Nanobody replacements against a DUF1659 domain-containing protein

The surface covered by this nanobody is made mostly of beta strands, with neighbouring loops and parts of a helical region, and it mixes charged side chains with hydrophobic ones. It belongs to a DUF1659 domain-containing protein from Bacillaceae, and the sequence shown may be a single domain of that protein.

Target sequence: MNEAVFTRLSLTFLTGVDEKGNEVYQSRHFRNVKPGASNEALFTTAQSLASLQPYDLDKVERNNTYELYE

Starting nanobody (VHH): QVQLVESGGALVQPGGSLRLSCAASGFTFPIMADSWYRQAPGKEREWVAAILAKTGKTSYEDSVKGRFTISRDDARNTVYLQMNSLKPEDTAVYYCARKVLRGWETYYYWGQGTQVTVSS

Backbone model:
């Protein structure tokens, strides 16, 4: 497992607080992300995308998929 | 250095009103939300109200809804809690809390608290 074949970038936004004080979130996913992109580049991109909508960015995640070989 | 300082706590009679202030200083991070919590002696700290920094959307715990109002004054970097129709059960130390995005992580900051006492 040396290179990812698929990378998904996920942004989670804080959209509210419910009547019990629990934070409410929404997530957005971007599936056509270059697997070789650095974490720093992905975070910078996420901040730029977050600036185009009203909610605050709470979390940025990278999910990599790898092929298993014998 | 970041700081939250609550003020305005006092002894008031039932049915009275009080306005709490939370003065913020030293925050250079994006602010996501501000909240008020309270803690009565021998009880767990409980959430009271919240306001999202960008949208201004507010939320309240059921027992204070319609009586308390959270607001922000960005020019003064201050968060308020207007408390009307106060009841003895509102007696507590009130804390403000601020959620920020600091670098790659979110963090909460807390004030020291201000005492509100509602009694005859």
């Amino acid at each position: 497992m040396n290179e990812a074949v698929f990378t998904r970038l996920s942004l989670t936004f804080l959209t509210g607080v419910d009547e019990k004080g629990n934070e409410v979130y929404q997530s957005r996913h971007f599936r056509n992300v270059k697997p070789g992109a650095s974490n720093e580049a992905l975070f910078t991109t996420a901040q730029s995308l977050a600036s185009l909508q009203p909610y605050d960015l709470d979390k940025v995640e990278r999910n990599n998929t790898y092929e298993l070989y014998e | 250095q970041v700081q939250l300082v609550e003020s305005g706590g006092a002894l008031v009679q039932p049915g009275g009103s009080l306005r709490l202030s939370c003065a913020a200083s030293g925050f250079t991070f994006p602010i996501m939300a501000d909240s008020w919590y309270r803690q009565a002696p021998g009880k767990e700290r409980e959430w009271v109200a919240a306001i999202l920094a960008k949208t201004g959307k507010t939320s309240y715990e059921d027992s204070v809804k319609g009586r308390f109002t959270i607001s922000r004054d960005d020019a003064r970097n201050t968060v308020y809690l207007q408390m009307n129709s106060l009841k003895p059960e509102d007696t507590a130390v009130y804390y403000c809390a601020r959620k920020v995005l600091r670098g790659w992580e979110t963090y909460y900051y807390w004030g020291q608290g201000t005492q509100v006492t509602v009694s005859s």

Residues are numbered sequentially along each chain, without an antibody numbering scheme. Every structure here is modelled, and every verdict on binding is a prediction drawn from that model, with nothing measured. In each round, a script makes replacements in the binder, always working from the best design so far and comparing the variant with it.

1. In the starting binder, M32 in CDR1 rests against target L14, D56 and D58, and W104 in CDR3 against target N39, E40 and F43. What do M32->N and W104->L do together? Prediction: The variant is expected to be a stronger binder and becomes the best design so far. N32 keeps contact with target D56 and hydrogen bonds to the backbone of target L57. L104 touches target F43 and V60, pairing backbone to backbone with V60, and binder K54 gains contacts with target Q53, Y55 and D56. The added backbone bonding probably helps, but neither replacement can be credited alone.

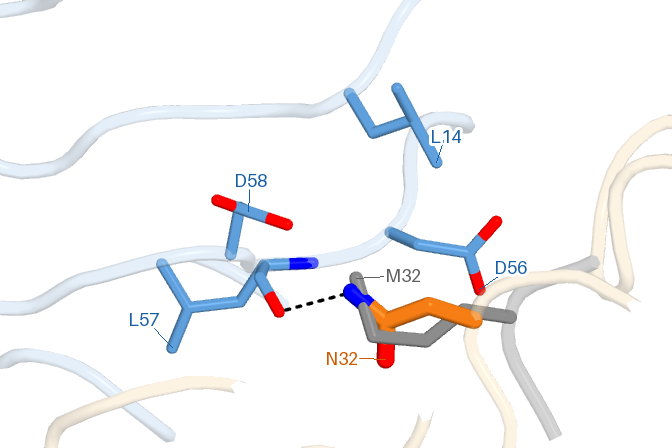
M32->N beside target L14, D56, L57 and D58, with the old side chain gray, the new one orange and target residues blue. Here and below, any dashes link polar atoms that lie close in one sampled model; the discussion ignores those that don't recur across predictions.

2. Binder T106 in CDR3 touches target D58 and hydrogen bonds to it. How does T106->S compare? Prediction: It outperforms in silico and is carried forward. S106 keeps those contacts and adds hydrogen bonding to the backbone of target D58, including a link from its own backbone. Binder N32 now also bonds to D58, and binder Y108 settles against target E23. Removing threonine's methyl group plausibly lets the main chains draw closer.

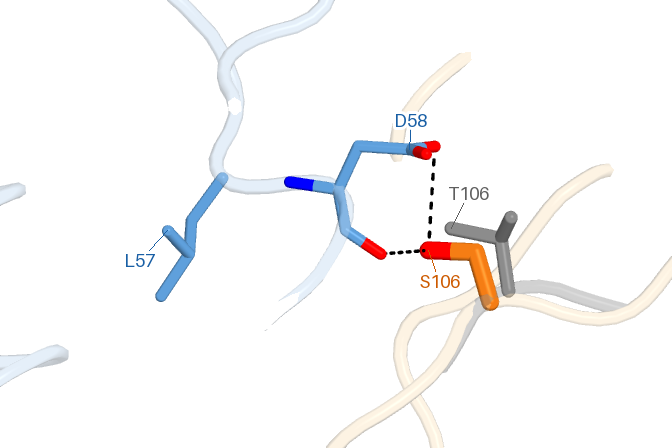
T106->S with target L57 and D58.

3. Binder N32 lies against target D56 and hydrogen bonds to target D58 and the L57 backbone. What follows from N32->R? Prediction: This is a far poorer predicted binder, and N32 stays. The model cannot place the nanobody reliably, so no new contacts can be described. A positive charge might seem suited to nearby aspartates, but arginine may be too large for the space and too long to reproduce asparagine's bonds.

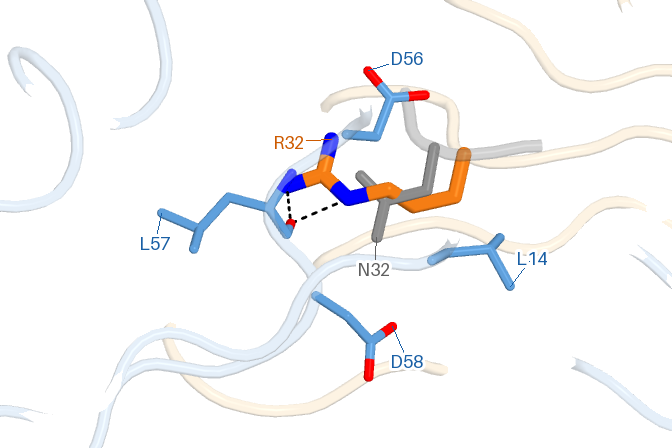
N32->R among target L14, D56, L57 and D58.

4. Binder I31 in CDR1 only grazes target D56. What is the effect of I31->S? Prediction: Computed binding is about the same, and the replacement is not kept. Serine makes equally marginal contact, while binder K54 loses a hydrogen bond to the backbone of target Y55. Position 31 seems too peripheral for its polarity to matter much.

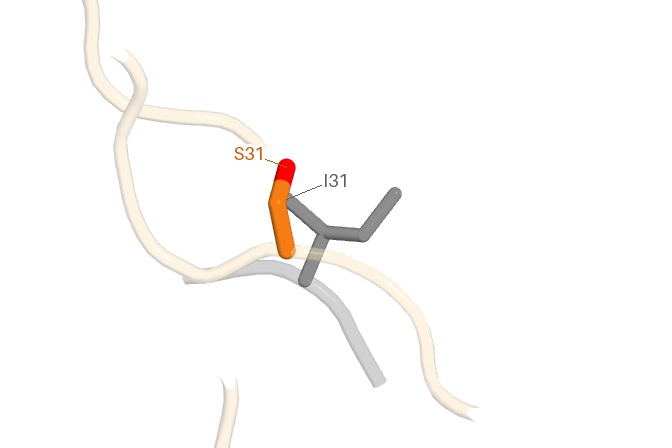
I31->S, with no target residue near enough to be drawn.

5. Binder N32 still contacts target D56 and bonds to target D58 and the L57 backbone. How does N32->F fare? Prediction: It underperforms in silico by a wide margin and is set aside. No trustworthy bound arrangement emerges. Phenylalanine's side chain cannot make asparagine's hydrogen bonds, and its rigid ring probably crowds this polar spot.

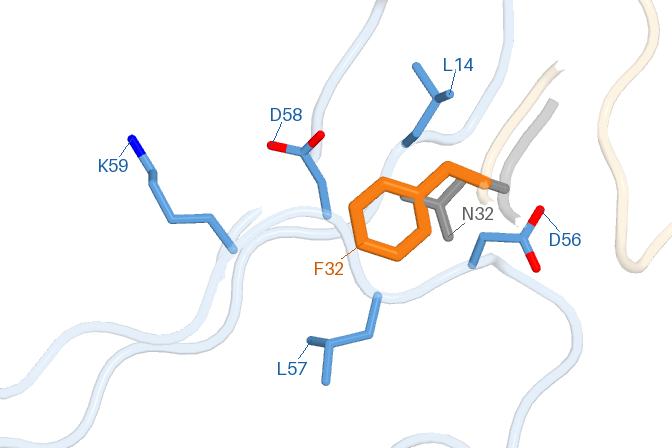
N32->F near target L14 and D56 through K59.

6. Binder T55 in CDR2 leans on target Y55, and binder S106 bonds to the side chain and backbone of target D58. What happens with T55->W and S106->Q? Prediction: The pair is expected to give a much weaker binder, and neither is kept. The modelled placement is too uncertain to read contacts from. Both side chains grow, so crowding is a reasonable guess, but either or both could be responsible.

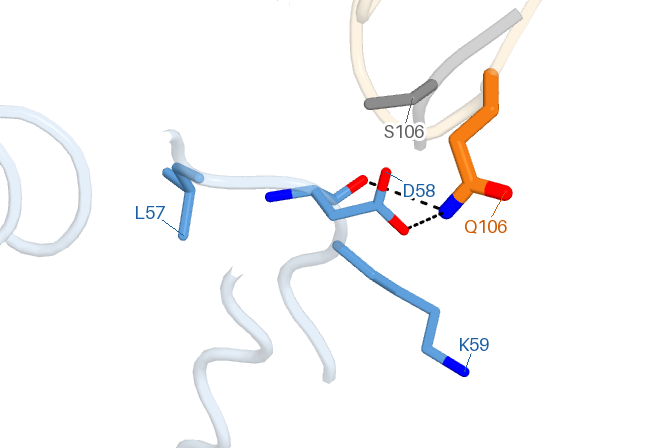
S106->Q with target L57, D58 and K59.

7. Binder S106 holds target D58 by side chain and backbone, while binder Y108 in CDR3 touches and hydrogen bonds to target E23. What comes of S106->N with Y108->R? Prediction: The result is a far poorer predicted binder, leaving the best design so far in place. R108 forms a salt bridge with target E23, and N106 still bonds to target D58, though no longer to its backbone. Binder L104 loses its backbone pairing with target V60, and binder K54 lets go of target Y55. The new charge pair apparently cannot offset the loosened main chain, although the replacements are not tested separately.

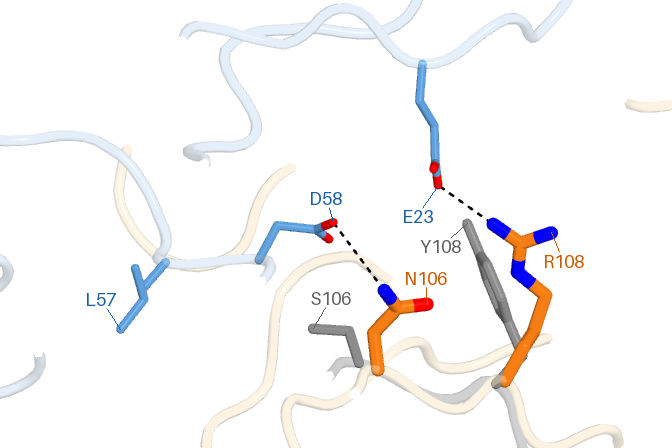
S106->N and Y108->R with target E23, L57 and D58.

8. Binder L52 in CDR2 sits on target L14 and T15. Where does L52->M rank? Prediction: It performs about equally in silico, so L52 remains. Methionine keeps target L14 and touches G16 in place of T15. Either hydrophobic side chain seems able to cover this patch.

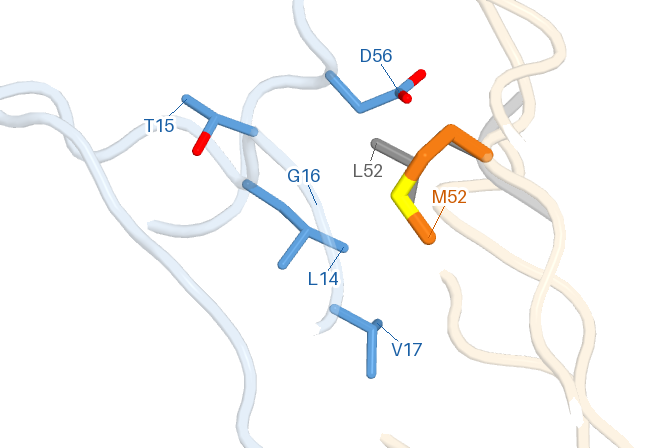
L52->M beside target L14 through V17 and D56.

9. Binder L104 contacts target F43 and V60, and its backbone bonds to that of V60. What does L104->D do? Prediction: Expected binding hardly changes, and leucine is retained. Aspartate gives up target F43 but preserves both the contact and the backbone bond with V60. Tolerance of such different chemistry suggests that the main chain matters more here than leucine's hydrophobic contact.

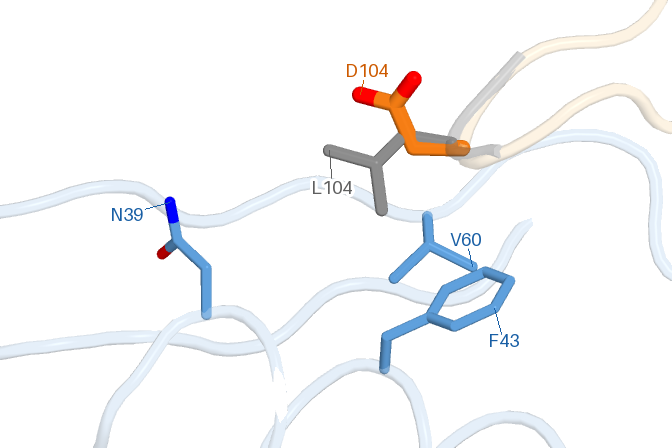
L104->D with target N39, F43 and V60.

10. Binder I31 makes only glancing contact with target D56. How does the design respond to I31->P? Prediction: It is a comparable predicted binder and is not adopted. Proline also just brushes D56, and the bond from binder K54 to the target Y55 backbone is again lost. As with serine, the likely explanation is that this side chain contributes little to the interface.

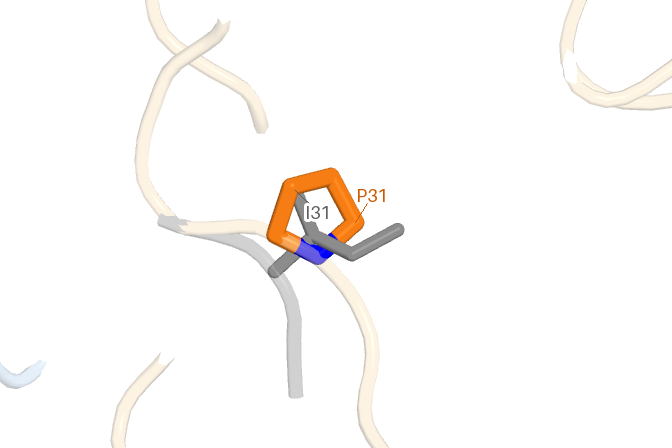
I31->P, with no target residue within drawing range.

11. Binder K54 in CDR2 lies along target P54, Y55 and D56. It hydrogen bonds to the backbones of target A50, Q53 and Y55, and its own backbone bonds to D56. What results from K54->V? Prediction: The variant is expected to be a weaker binder, so lysine stays. Valine retains the packing and the D56 bond but loses the other hydrogen bonds, and binder T55 parts from target Y55. In this design, those combined losses may be more than a short nonpolar side chain can make up for.

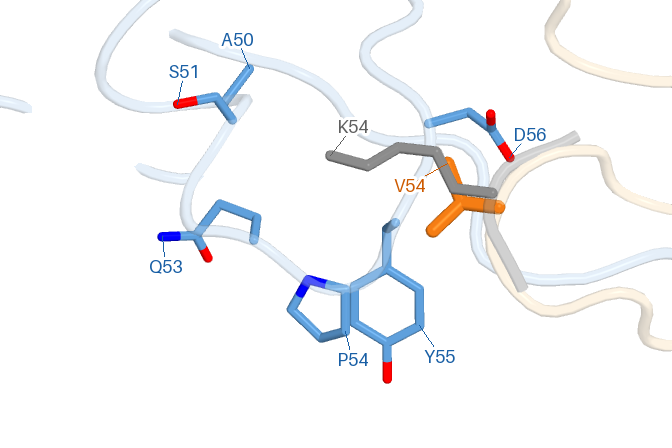
K54->V near target A50, S51 and Q53 through D56.

12. Binder A53 in CDR2 scarcely reaches target D56, while binder L104 touches target F43 and V60 and pairs with the V60 backbone. What do A53->G and L104->W bring? Prediction: Together they outperform in silico and give the new best design so far. The G53 backbone hydrogen bonds to target D56. W104, the starting residue again, adds target N39 while keeping leucine's contacts. Binder L52 loses target T15, and binder K54 loses its bond to target Q53 and its packing against Y55. Glycine's flexibility may position the backbone better, and tryptophan may cover more of the helix, but their contributions cannot be separated.

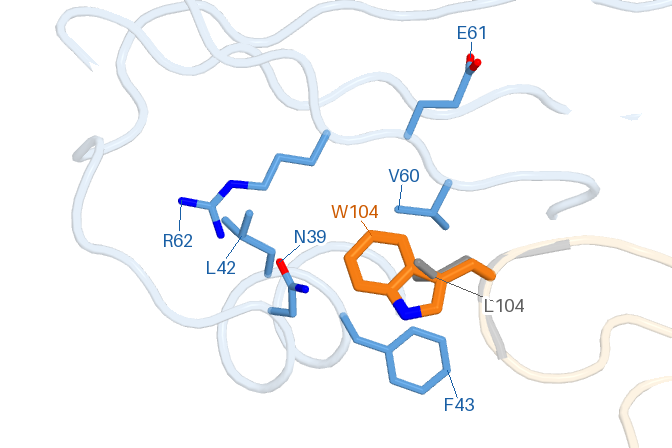
L104->W with target N39, L42, F43 and V60 through R62.

13. Binder T55 now only skims target P54, and binder Y108 touches and bonds to target E23. How do T55->P and Y108->P fare? Prediction: They underperform severely in silico and are dropped. P55 meets target Y55, and binder L52 and K54 gain some packing, but P108 has no lasting contact with the target. Binder S106 also loses a bond to the target D58 backbone. Losing tyrosine's hold on E23 and distorting CDR3 is a plausible cause, though P55 may contribute.

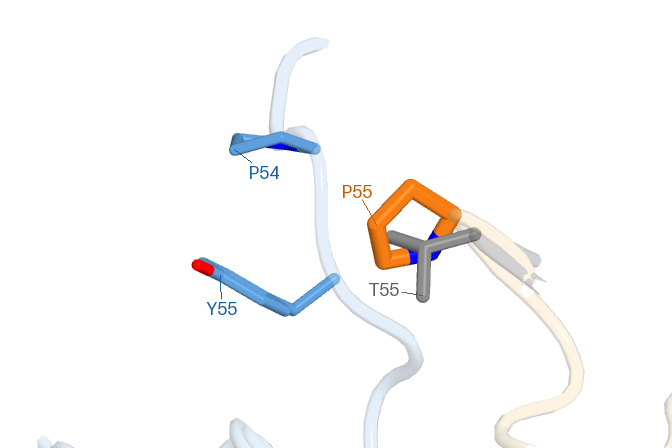
T55->P beside target P54 and Y55.

14. Binder A50 in CDR2 touches target V17. Binder K54 rests on target P54 and D56 and bonds to D56 and the backbone of the target's own A50. What is the outcome of A50->Y with K54->W? Prediction: The variant is a poorer predicted binder and is not kept. Y50 keeps target V17 and adds a hydrogen bond to target E23. W54 lies on target P54 and Y55, retaining the bond to D56 but not to target A50. Binder S59 loses its hold on target V17, and framework W47 leaves target E19. The larger rings may displace their neighbours, though neither is tested alone.

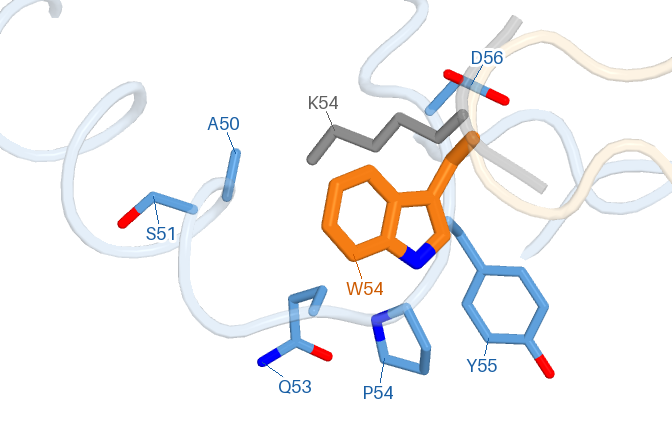
K54->W near target A50, S51 and Q53 through D56.

15. Binder S106 sits against target D58, bonding to its side chain and backbone. What about S106->R? Prediction: A weaker binder is expected, and serine stays. Arginine forms a salt bridge with D58 but forfeits the backbone bonds. Binder W104 also loses its backbone pairing with target V60, and binder Y108 no longer rests against target E23. A need for a small residue that allows close approach would fit every variant tried at position 106.

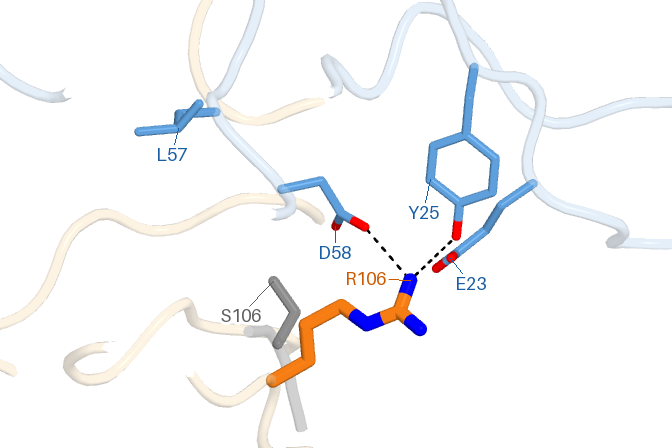
S106->R with target E23, Y25, L57 and D58.

16. Binder K54 contacts target P54 and D56, with hydrogen bonds to D56 and the target A50 backbone. How does K54->I compare? Prediction: The two are roughly level in silico, and K54 is retained. Isoleucine preserves everything except the bond to target A50, so a positive charge seems dispensable. The contrast with valine may reflect isoleucine's greater size, or the changed design, in which lysine has less hydrogen bonding to lose. The contacts do not settle which.

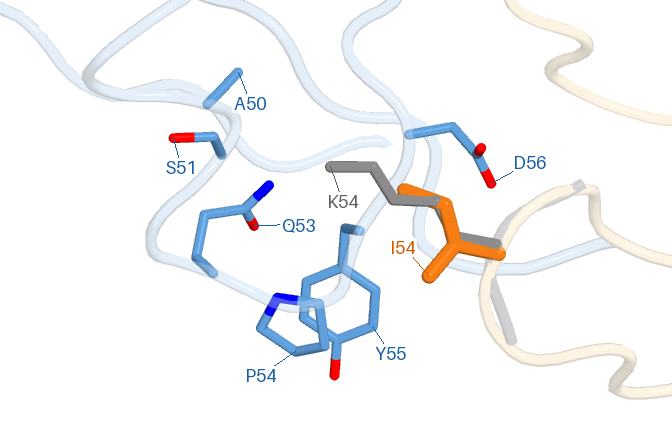
K54->I alongside target A50, S51 and Q53 through D56.

17. Binder A50 lies against target V17. What does A50->S change? Prediction: Modelled binding stays much the same, and the replacement is not carried forward. Serine touches V17 as alanine does, suggesting that an added hydroxyl is tolerated on a side chain this small.

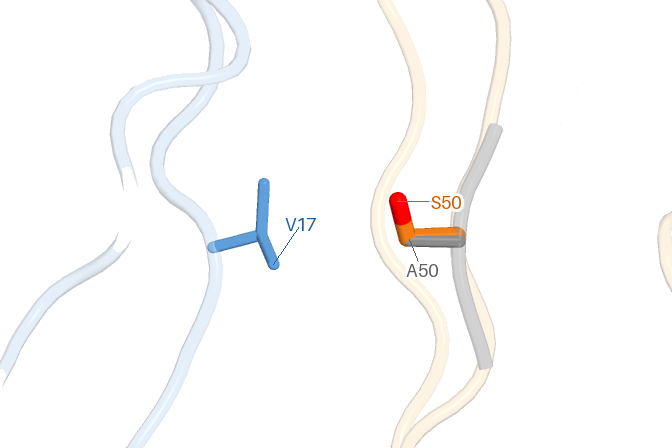
A50->S next to target V17.

18. Binder K99 in CDR3 lies against target E23, forms salt bridges with target E23 and D58, and hydrogen bonds to target Y25. What follows from K99->G? Prediction: The variant underperforms in silico, so K99 remains. Glycine makes no persistent target contact, and binder N32 loses its bond to the target L57 backbone. Lysine's reach and positive charge probably tie these acidic residues to the binder and may also steady CDR1.

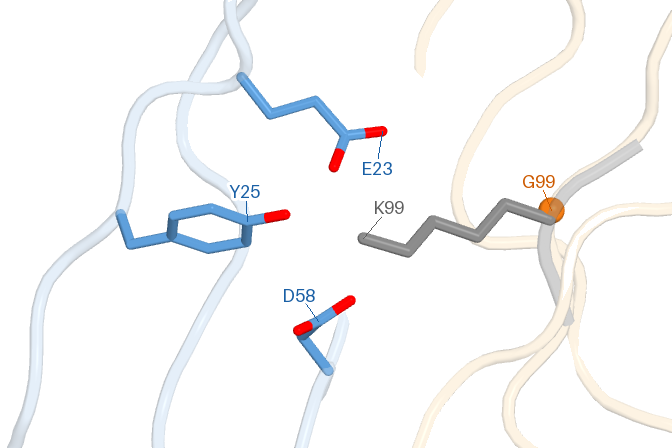
K99->G with target E23, Y25 and D58.

19. Binder N32 touches target D56 and bonds to target D58 and the L57 backbone, while binder E105 in CDR3 rests on target K59. What happens with N32->V and E105->P? Prediction: This is a much poorer predicted binder, and both replacements are discarded. V32 touches target L14 and D58 without hydrogen bonding, and P105 has no stable target contact. Binder L101 gains target F43, but binder W104 loses its backbone bond to target V60 and binder Y108 its packing against target E23. Valine's lack of polar groups and proline's constraint on CDR3 could each be at fault.

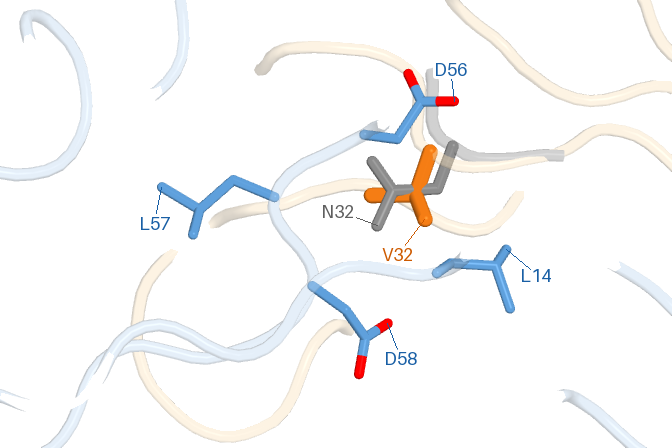
N32->V among target L14, D56, L57 and D58.

The best design overall is the one from round 12: QVQLVESGGALVQPGGSLRLSCAASGFTFPINADSWYRQAPGKEREWVAAILGKTGKTSYEDSVKGRFTISRDDARNTVYLQMNSLKPEDTAVYYCARKVLRGWESYYYWGQGTQVTVSS

It differs from the start by M32->N, A53->G and T106->S, with position 104 back at tryptophan. It is expected to be a far stronger binder than the starting design, although confidence in its modelled interface is only moderate.

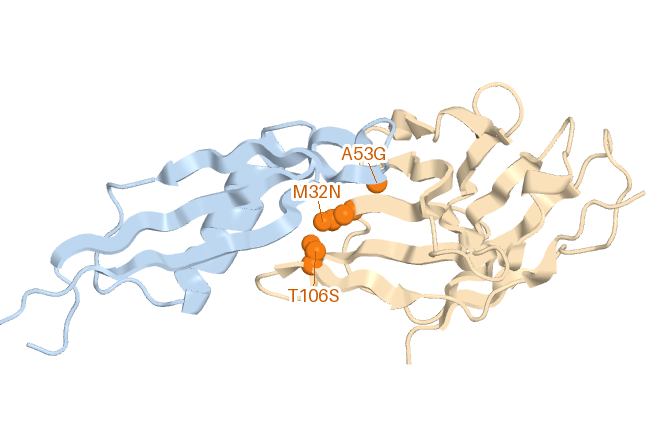
The whole final complex, with the target pale blue, the binder pale orange and the side chains that differ from the start as orange spheres.

Against this target, the predictions favor a binder that hydrogen bonds closely along the strand from target D56 to V60. That calls for a small residue at binder position 106, where serine is the only replacement to improve predicted binding on its own, and a compact polar one at 32, where asparagine does best among the variants tried. Binder G53 and W104 are favored as a pair, with the backbone of 104 bonded to target V60. A long, positive side chain at binder position 99 suits target E23, Y25 and D58.

Around that core, the favored design keeps binder Y108 on target E23, binder W47, S59 and a small residue at 50 on target V17, and leucine or methionine at 52 on target L14. Lysine or isoleucine serves at binder position 54, and position 31 accepts varied chemistry. The predictions argue against bulky residues at binder positions 32 and 106 and against removing the K99 side chain. Less conclusively, they disfavor valine at 54, large aromatic residues in CDR2 and prolines at 105 or 108. They also suggest that a new salt bridge is a poor trade when it costs the backbone pairing between CDR3 and the target strand.